# A nanobody interface on an Lrp/AsnC ligand binding domain

The target was an Lrp/AsnC ligand binding domain-containing protein from Actinomycetes. Its binding site combined a strand with backbone groups available for pairing, a neighbouring helical surface, and the loop between them.

Target sequence: MARLDPRLTDDAASGTEDLAGPDLRAVIDPEALGRGLEVLIDVEIYAQDRRSFEEFEDTVASYDEVIEFRRMYGRPDYFIRVDVADHAAYEAFLTGRLSGLPAVLRLESHLTMKKIKTGP

Starting nanobody sequence: QLQLVESGGGLVQAGGSLRLSCTASGSAAAMGWFRQGPGKEREFVASIVWSSGSTYYADSVKGRFTISRDNAKNTLYLQMNSLKSEDTAVYYCAAKTWSGGTLTLDHWGKGTRVTVSS

The predicted pose of the binder on its target:
């Protein structure tokens, strides 16, 4: 029933210490930064003009939790990938930042069960 | 089901003020006001996140309209000042609610009519 479980788990124990310097080839493991929970979010918006689109995009792009943000052809209108520490952190992000944005008509969260193949 | 009942609409002269109210029968994640003028599509006016009190406004109403809430009465308000003829519309209260992990703008009141005369 509920997709967001407020119970906390300690999932910050894993990760890597590979901190990127001037060599940008290194990718930092989100778990090493205490962000071991990935949530994929489909968003449908209600917007009437270019400024409303731009305000939504700029606002969401400004959030540190947001790792990937795309405007889509077809459905959904936007795809968002966030990395957060746990379910409680996701609930706080969702309710405090995303759910109240005026453009948001519908959003749906999808927790990653398993990463089978990922890009670089 | 969540029910939303608006009140406070009426006829007002340009430059005047009016206060709309919307009473909710239950809880919502966010509530707000939309309006639909003659021959126009429904448009966003203002919203408030219920838990935090954060507010958002359409550019056309910033500085003139103020949205607020009374948590104890489960009531949403829209104070409309410096009204213009283009503010003439049916004003709808709306709410975003959670169902099965999905947040949707899916509850609407019946609307209250505001007419601004010159």

Residues were numbered sequentially along each chain, without an antibody numbering scheme. All structures and binding effects were computed predictions, and none was measured experimentally.

In the starting model, binder Leu103 and Leu105 formed backbone hydrogen bonds with target Leu107 and Leu105, respectively. Binder Trp98 rested against target Leu94 and Leu107, binder Tyr56 covered the target loop from Gly100 to Pro102, and binder Asp59 formed a salt bridge with target Arg51. Each variant carried one or more swaps in the binder and was compared with the best design so far, called the template.

## The target strand and the nearby helix end

The G101F variant outperformed the starting design in silico and became the template. Glycine had only grazed target Leu107, Glu108 and Ser109, whereas phenylalanine packed against target Ser109 and Leu111 and formed a backbone hydrogen bond with Ser109. The ring probably buried nonpolar surface, while the less flexible backbone may have helped extend the pairing along the strand.

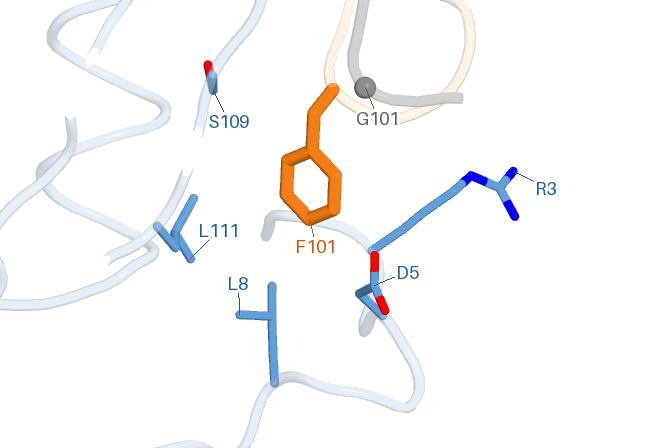
G101F beside target Ser109 and Leu111, with the old side chain in gray, the new one in orange and target residues in blue. Only one of the repeated predictions is pictured each time, with dashes for its possible hydrogen bonds; only those that persist from model to model count as bonds in the text.

With T104E, predicted binding was essentially unchanged, and the template was kept. Binder Thr104 had made only marginal contact with target Leu105 and Arg106; glutamate lay against the arginine and formed a salt bridge. Such a charge pair may repay little more than the cost of taking both groups partly out of water.

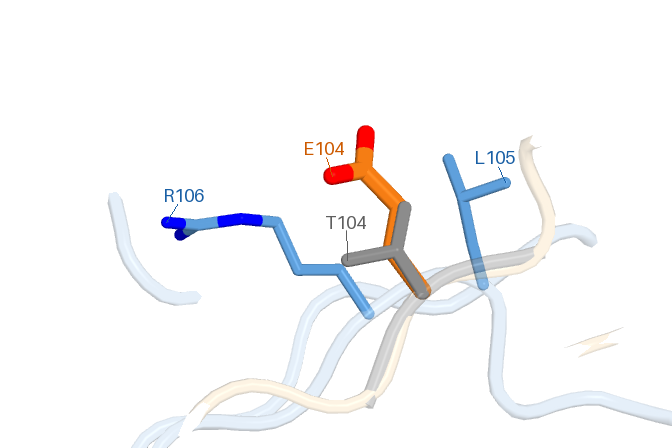
T104E with target Leu105 and Arg106.

Combining F101L with T104F weakened the modelled interaction, so neither swap was retained. Leucine at binder position 101 kept the backbone bond and packing with target Ser109 but lost target Leu111, while the new Phe104 gained packing against target Arg106. The shorter reach of leucine was a plausible cause, although the two effects could not be separated.

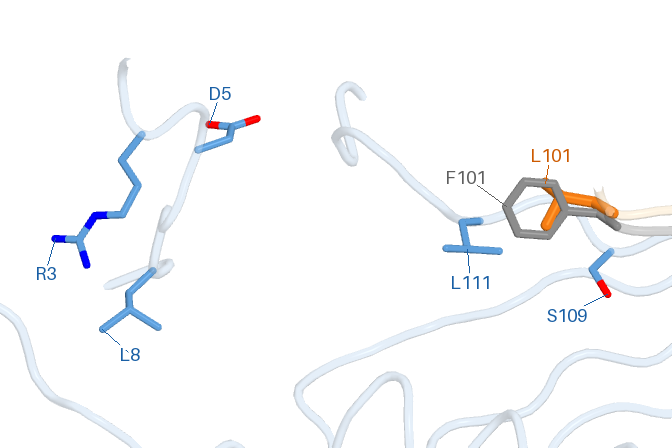
F101L, one swap of the pair, near target Ser109 and Leu111.

A30T was predicted to improve binding and joined Phe101 in the template. Alanine had scarcely reached target Ser99, at the end of a helix, but threonine formed a hydrogen bond to that residue's backbone. Helix ends often leave backbone carbonyls without partners, which may explain why a short hydroxyl-bearing side chain suited this spot.

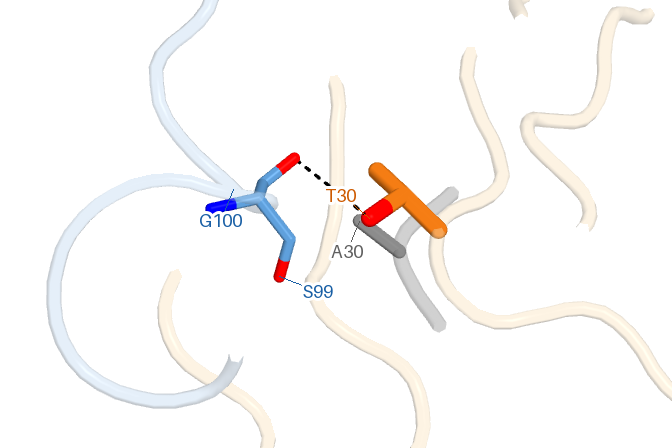
A30T next to target Ser99 and Gly100.

The calculation strongly disfavored L103F. Binder Leu103 had packed against target Ser99 while pairing its backbone with target Leu107, and after the swap the nanobody could not be placed reliably. A residue held in register by its backbone may have little room for a rigid ring, though no dependable structure was available to confirm this. Leucine was retained.

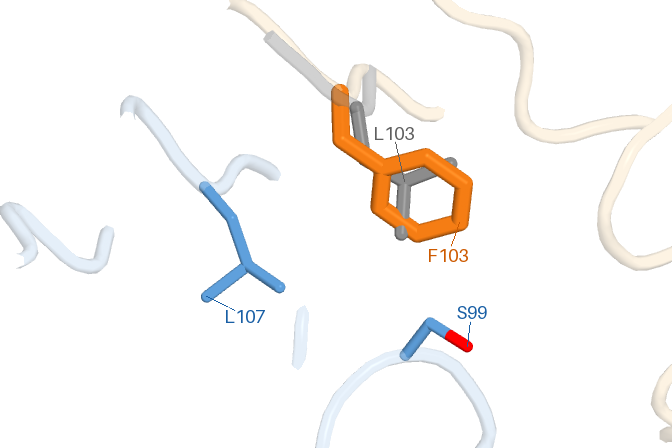
L103F with target Ser99 and Leu107.

A variant carrying T30K and F101G was predicted to bind far worse and was discarded. It removed both the threonine that bonded to target Ser99 and the ring that covered target Ser109 and Leu111, and no trustworthy binding geometry emerged. Losing two favorable side chains probably mattered, but any separate penalty from the long, charged lysine remained unknown.

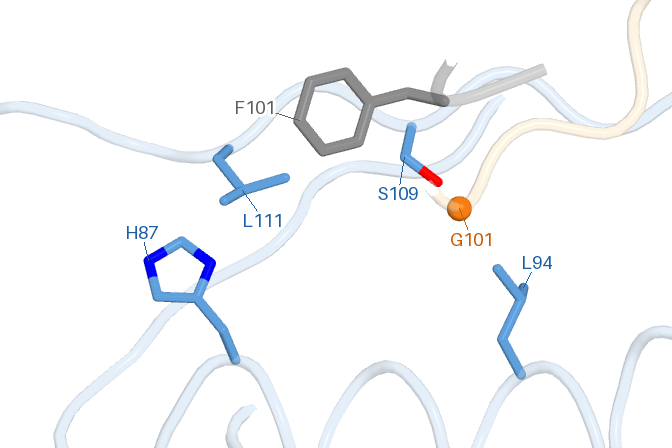
F101G, made together with T30K, near target His87, Leu94, Ser109 and Leu111.

## The helix, the connecting loop and the flanking strand

V49S underperformed the template in silico. Binder Val49 had sat at the margin of target Thr95 and Gly100, and serine added a hydrogen bond to the Thr95 backbone. Binder Ser52 and Tyr56 also gained bonds to the backbones of target Thr95 and Arg97, respectively. These gains did not explain the result; valine, which was kept, may have supported local packing through its compact nonpolar shape.

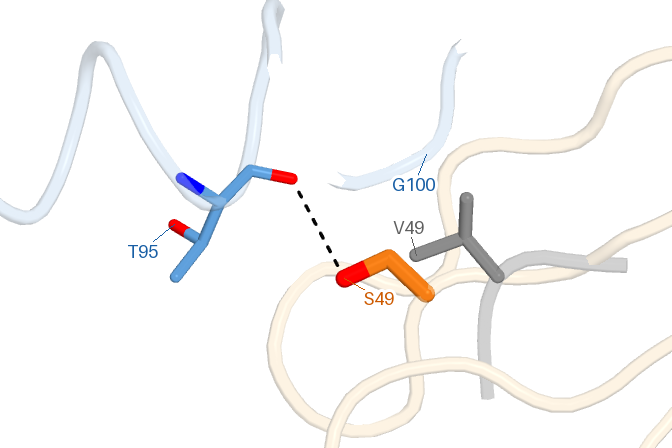
V49S beside target Thr95 and Gly100.

The calculation was indifferent to T104Q, and threonine stayed. Glutamine packed against target Arg106, which threonine had only brushed. As with glutamate, closer contact with this arginine brought no evident predicted benefit, whether the partner was charged or neutral.

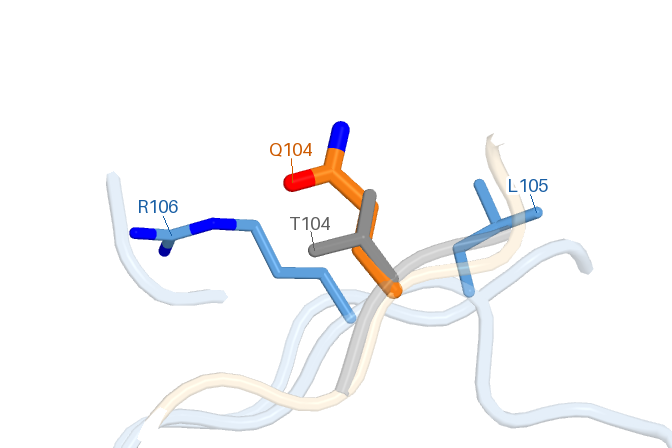
T104Q alongside target Leu105 and Arg106.

The modelled interaction became weaker with Y56L, which was not adopted. Tyrosine had spanned target Gly100, Leu101 and Pro102, while leucine reached only the proline. A broad, flat ring seemed better suited to this loop, since glycine leaves the backbone accessible and proline packs well against aromatic faces.

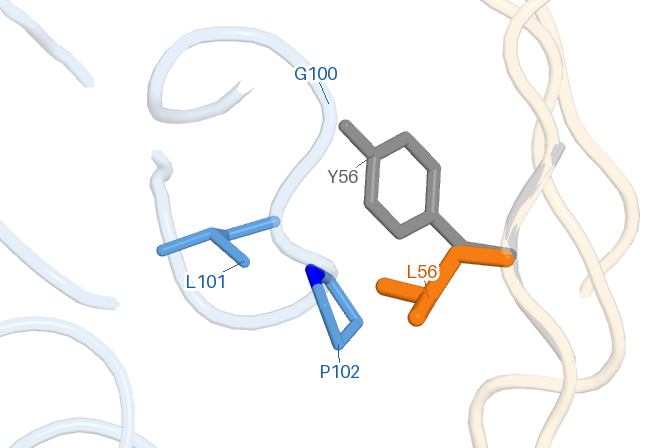
Y56L with target Gly100, Leu101 and Pro102, the old binder superimposed on the new pose.

F101I was predicted to impair binding, leaving phenylalanine in place. Isoleucine still packed against target Ser109 and hydrogen-bonded to it through the binder backbone, but contact with target Leu111 disappeared. Leucine had lost the same contact, suggesting that hydrophobicity alone was insufficient and that the reach of the ring mattered.

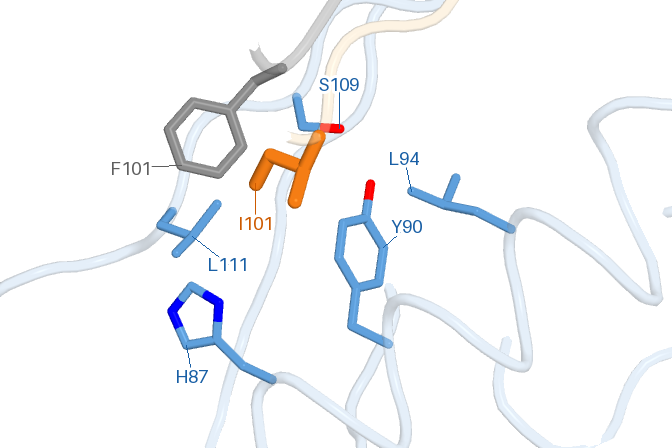
F101I among target His87, Tyr90, Leu94, Ser109 and Leu111.

The V49H variant underperformed by a wide margin in silico and was set aside. Histidine packed against target Thr95, where valine had made only glancing contact, so the contacts alone gave no reason for the decline. Together with the serine result, this suggested that binder position 49 disfavored polar side chains, with added bulk perhaps compounding the cost.

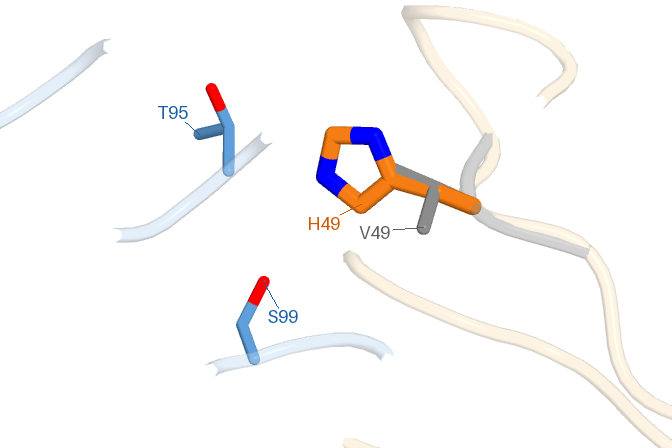
V49H near target Thr95 and Ser99, with the old binder overlaid on the new pose.

Together, K96I and T102V made the modelled interaction much stronger, and both entered the template. Binder Lys96 had donated hydrogen bonds to the backbones of target Ser99, Leu101 and Val104; isoleucine gave these up and packed against Ser99. At binder position 102, valine lay against target Arg106 and Glu108, as threonine had. Nearby, binder Thr30 gained a hydrogen bond to target Ser99 and packing against Ser99 and Gly100, while binder Leu103 lost its Ser99 contact.

Burying a lysine charge can cost more than its hydrogen bonds return, and valine preserves the branched, strand-favoring shape of threonine without a hydroxyl to satisfy. Either effect, or the closer fit of binder Thr30, could have contributed, since neither swap was examined alone.

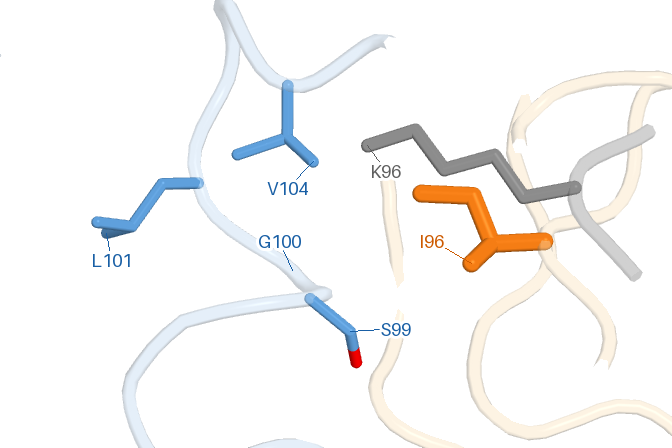
K96I, made together with T102V, beside target Ser99, Gly100, Leu101 and Val104.

## Side chains along the strand and around the loop

T104Y was predicted to impair binding severely and was dropped. Threonine had hardly engaged target Leu105 and Arg106, yet the tyrosine variant had no reliably defined position on the target. Lost contacts therefore offered little explanation. The ring may have disturbed the binder's paired segment in this template, although an earlier variant containing Phe104 had still docked.

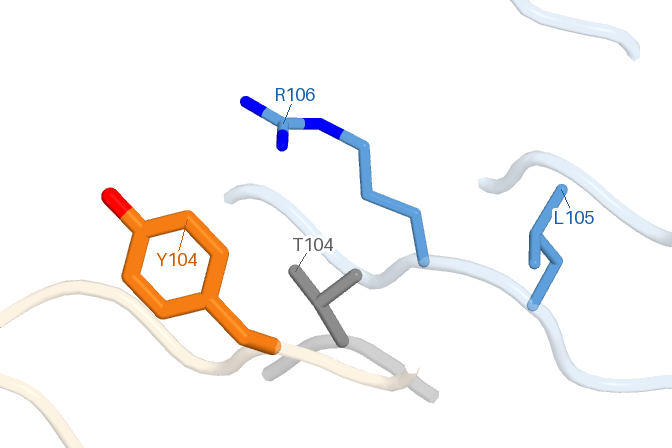
T104Y with target Leu105 and Arg106, the variant superimposed on the template's pose.

The pair T30K and F101G, applied to the updated template, was again heavily disfavored by the calculation. Here binder Thr30 had contacted target Ser99 and Gly100, and binder Phe101 had reached target Tyr90 as well as Ser109 and Leu111. Without them, the arrangement of the complex was uncertain. Binder Ile96 and Val102 evidently could not compensate, and the template stood.

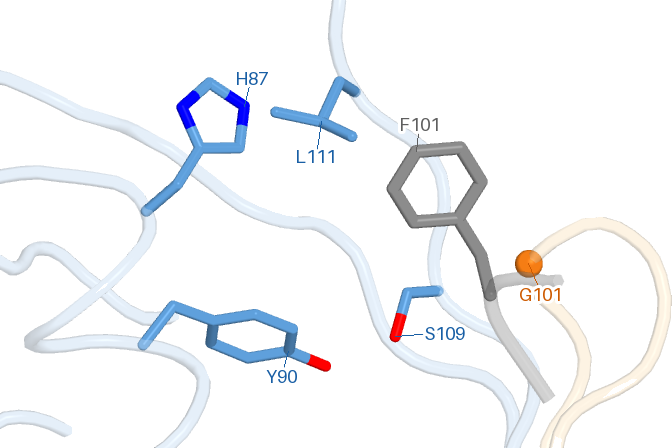
F101G, paired with T30K, near target His87, Tyr90, Ser109 and Leu111.

The S51M variant was predicted to bind worse, so serine remained. Binder Ser51 had lightly touched target Thr95, whereas methionine found no consistent partner on the target. The longer nonpolar side chain may have been left exposed, with no packing to offset that cost.

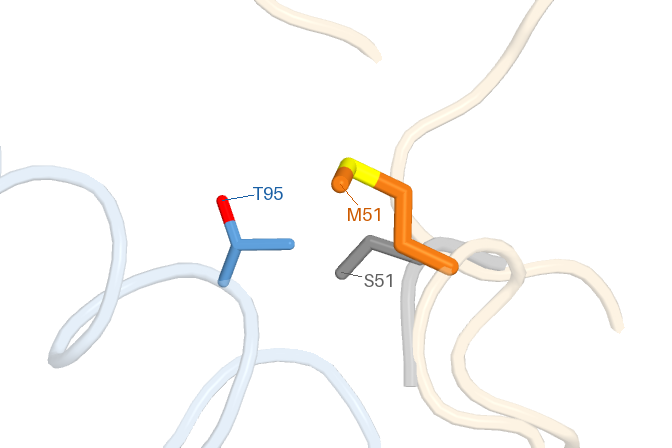
S51M and target Thr95.

Pairing T30S with S47T greatly weakened the modelled interaction, and neither was carried forward. Serine at binder position 30 packed against target Ser99 and bonded to its backbone, but lacked threonine's packing against target Gly100. At binder position 47, threonine preserved serine's hydrogen bond to the target Gly100 backbone. These modest changes did not readily account for so large an effect, which could have come from removing one methyl group, adding the other, or both.

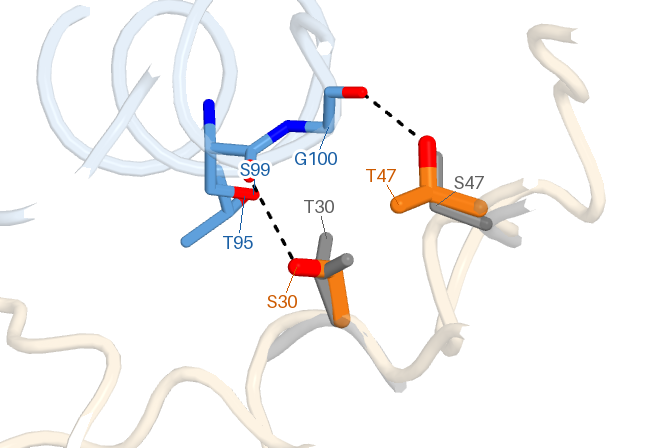
T30S and S47T around target Thr95, Ser99 and Gly100.

In silico, V102Y fell far short of the template and was rejected. Valine had rested against target Arg106 and Glu108, between two binder residues that paired with the target backbone. No credible placement was obtained with tyrosine, whose large ring may have been incompatible with that close pairing.

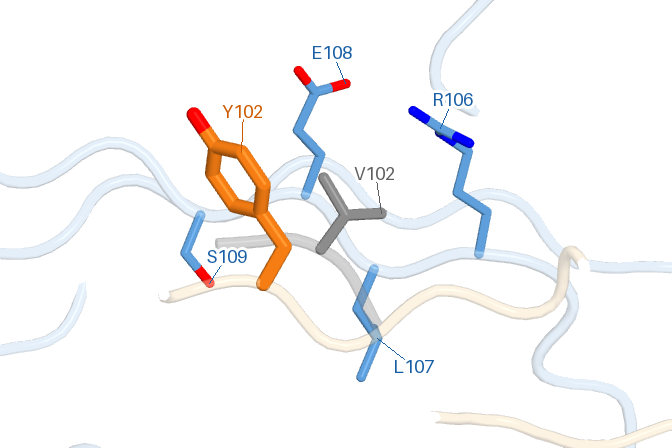
V102Y along the target strand from Arg106 to Ser109.

V102Q was also predicted to bind much worse, and valine was kept. Glutamine could in principle have hydrogen-bonded to target Arg106 or Glu108, valine's packing partners, but the complex could not be modelled with confidence. Both glutamine and tyrosine are longer than valine and lack its branching next to the backbone, so this position probably favored a compact, beta-branched shape.

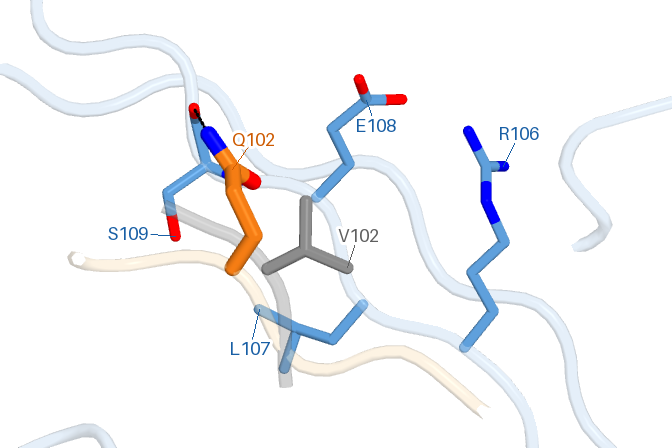
V102Q with target Arg106, Leu107, Glu108 and Ser109.

The calculation disfavored S47R, and the template was unchanged. Serine had bonded to the backbone of target Gly100; arginine packed against that residue and bonded to the backbones of target Ser99, Leu101 and Val104. Binder Arg42 gained a backbone hydrogen bond to target Tyr46, but packing was lost between binder Thr30 and target Gly100 and between binder Phe34 and target Tyr46. Arginine thus took up the former partners of binder Lys96, and the cost of burying a charge there, along with the lost packing, may have outweighed the new bonds.

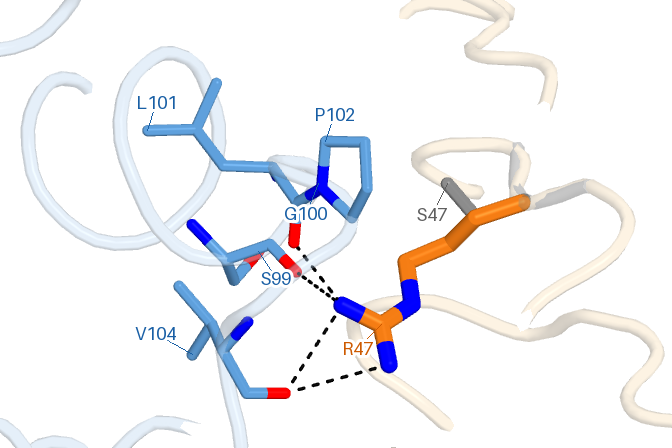
S47R with target Ser99, Gly100, Leu101, Pro102 and Val104, the old binder overlaid on the new pose.

## The interface as a whole

The best design carried A30T, K96I, G101F and T102V. It was predicted to bind far better than the starting nanobody, and its interface was modelled with confidence.

Final nanobody sequence: QLQLVESGGGLVQAGGSLRLSCTASGSAATMGWFRQGPGKEREFVASIVWSSGSTYYADSVKGRFTISRDNAKNTLYLQMNSLKSEDTAVYYCAAITWSGFVLTLDHWGKGTRVTVSS

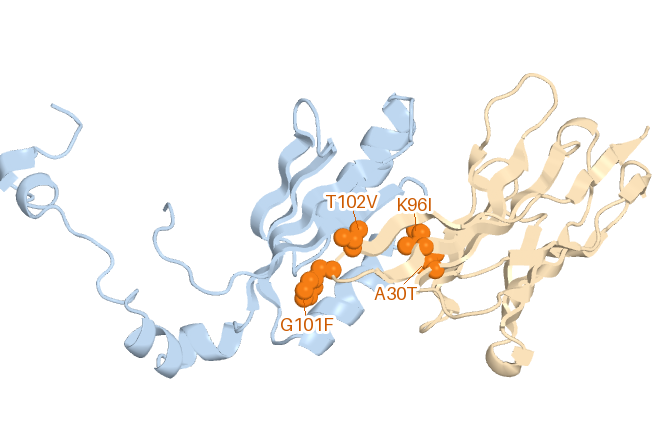
The whole final complex, with the target in pale blue, the binder in pale orange and the side chains that differ from the start as orange spheres.

The predictions favored a binder that paired its backbone with the target strand, using Phe101, Leu103 and Leu105 opposite target Ser109, Leu107 and Leu105. Along this binder segment, they favored an aromatic ring at 101 that reached target Tyr90 and Leu111, a small beta-branched residue at 102, and leucine over phenylalanine at 103. Threonine sufficed at binder position 104, where added contact with target Arg106 brought no gain.

Around target Ser99 and the following loop, the preferred binder had threonine at 30, serine at 47, a compact nonpolar valine at 49 and a broad tyrosine ring at 56. Isoleucine at binder position 96 was favored in combination with Val102. The model also placed binder Trp98 on target Tyr90 and Leu94, binder Phe34 and Phe44 on target Tyr46, and binder Asp59 against target Arg51, although no swap tested these positions.

The calculations argued against larger side chains at binder positions 47, 49, 51, 102 and 103, tyrosine at 104, polar replacements at 49, and aliphatic replacements for the rings at 56 and 101. Extra hydrogen bonds or a salt bridge did not by themselves improve predicted binding, which appeared to depend more on closely fitting side chains around an intact backbone pairing.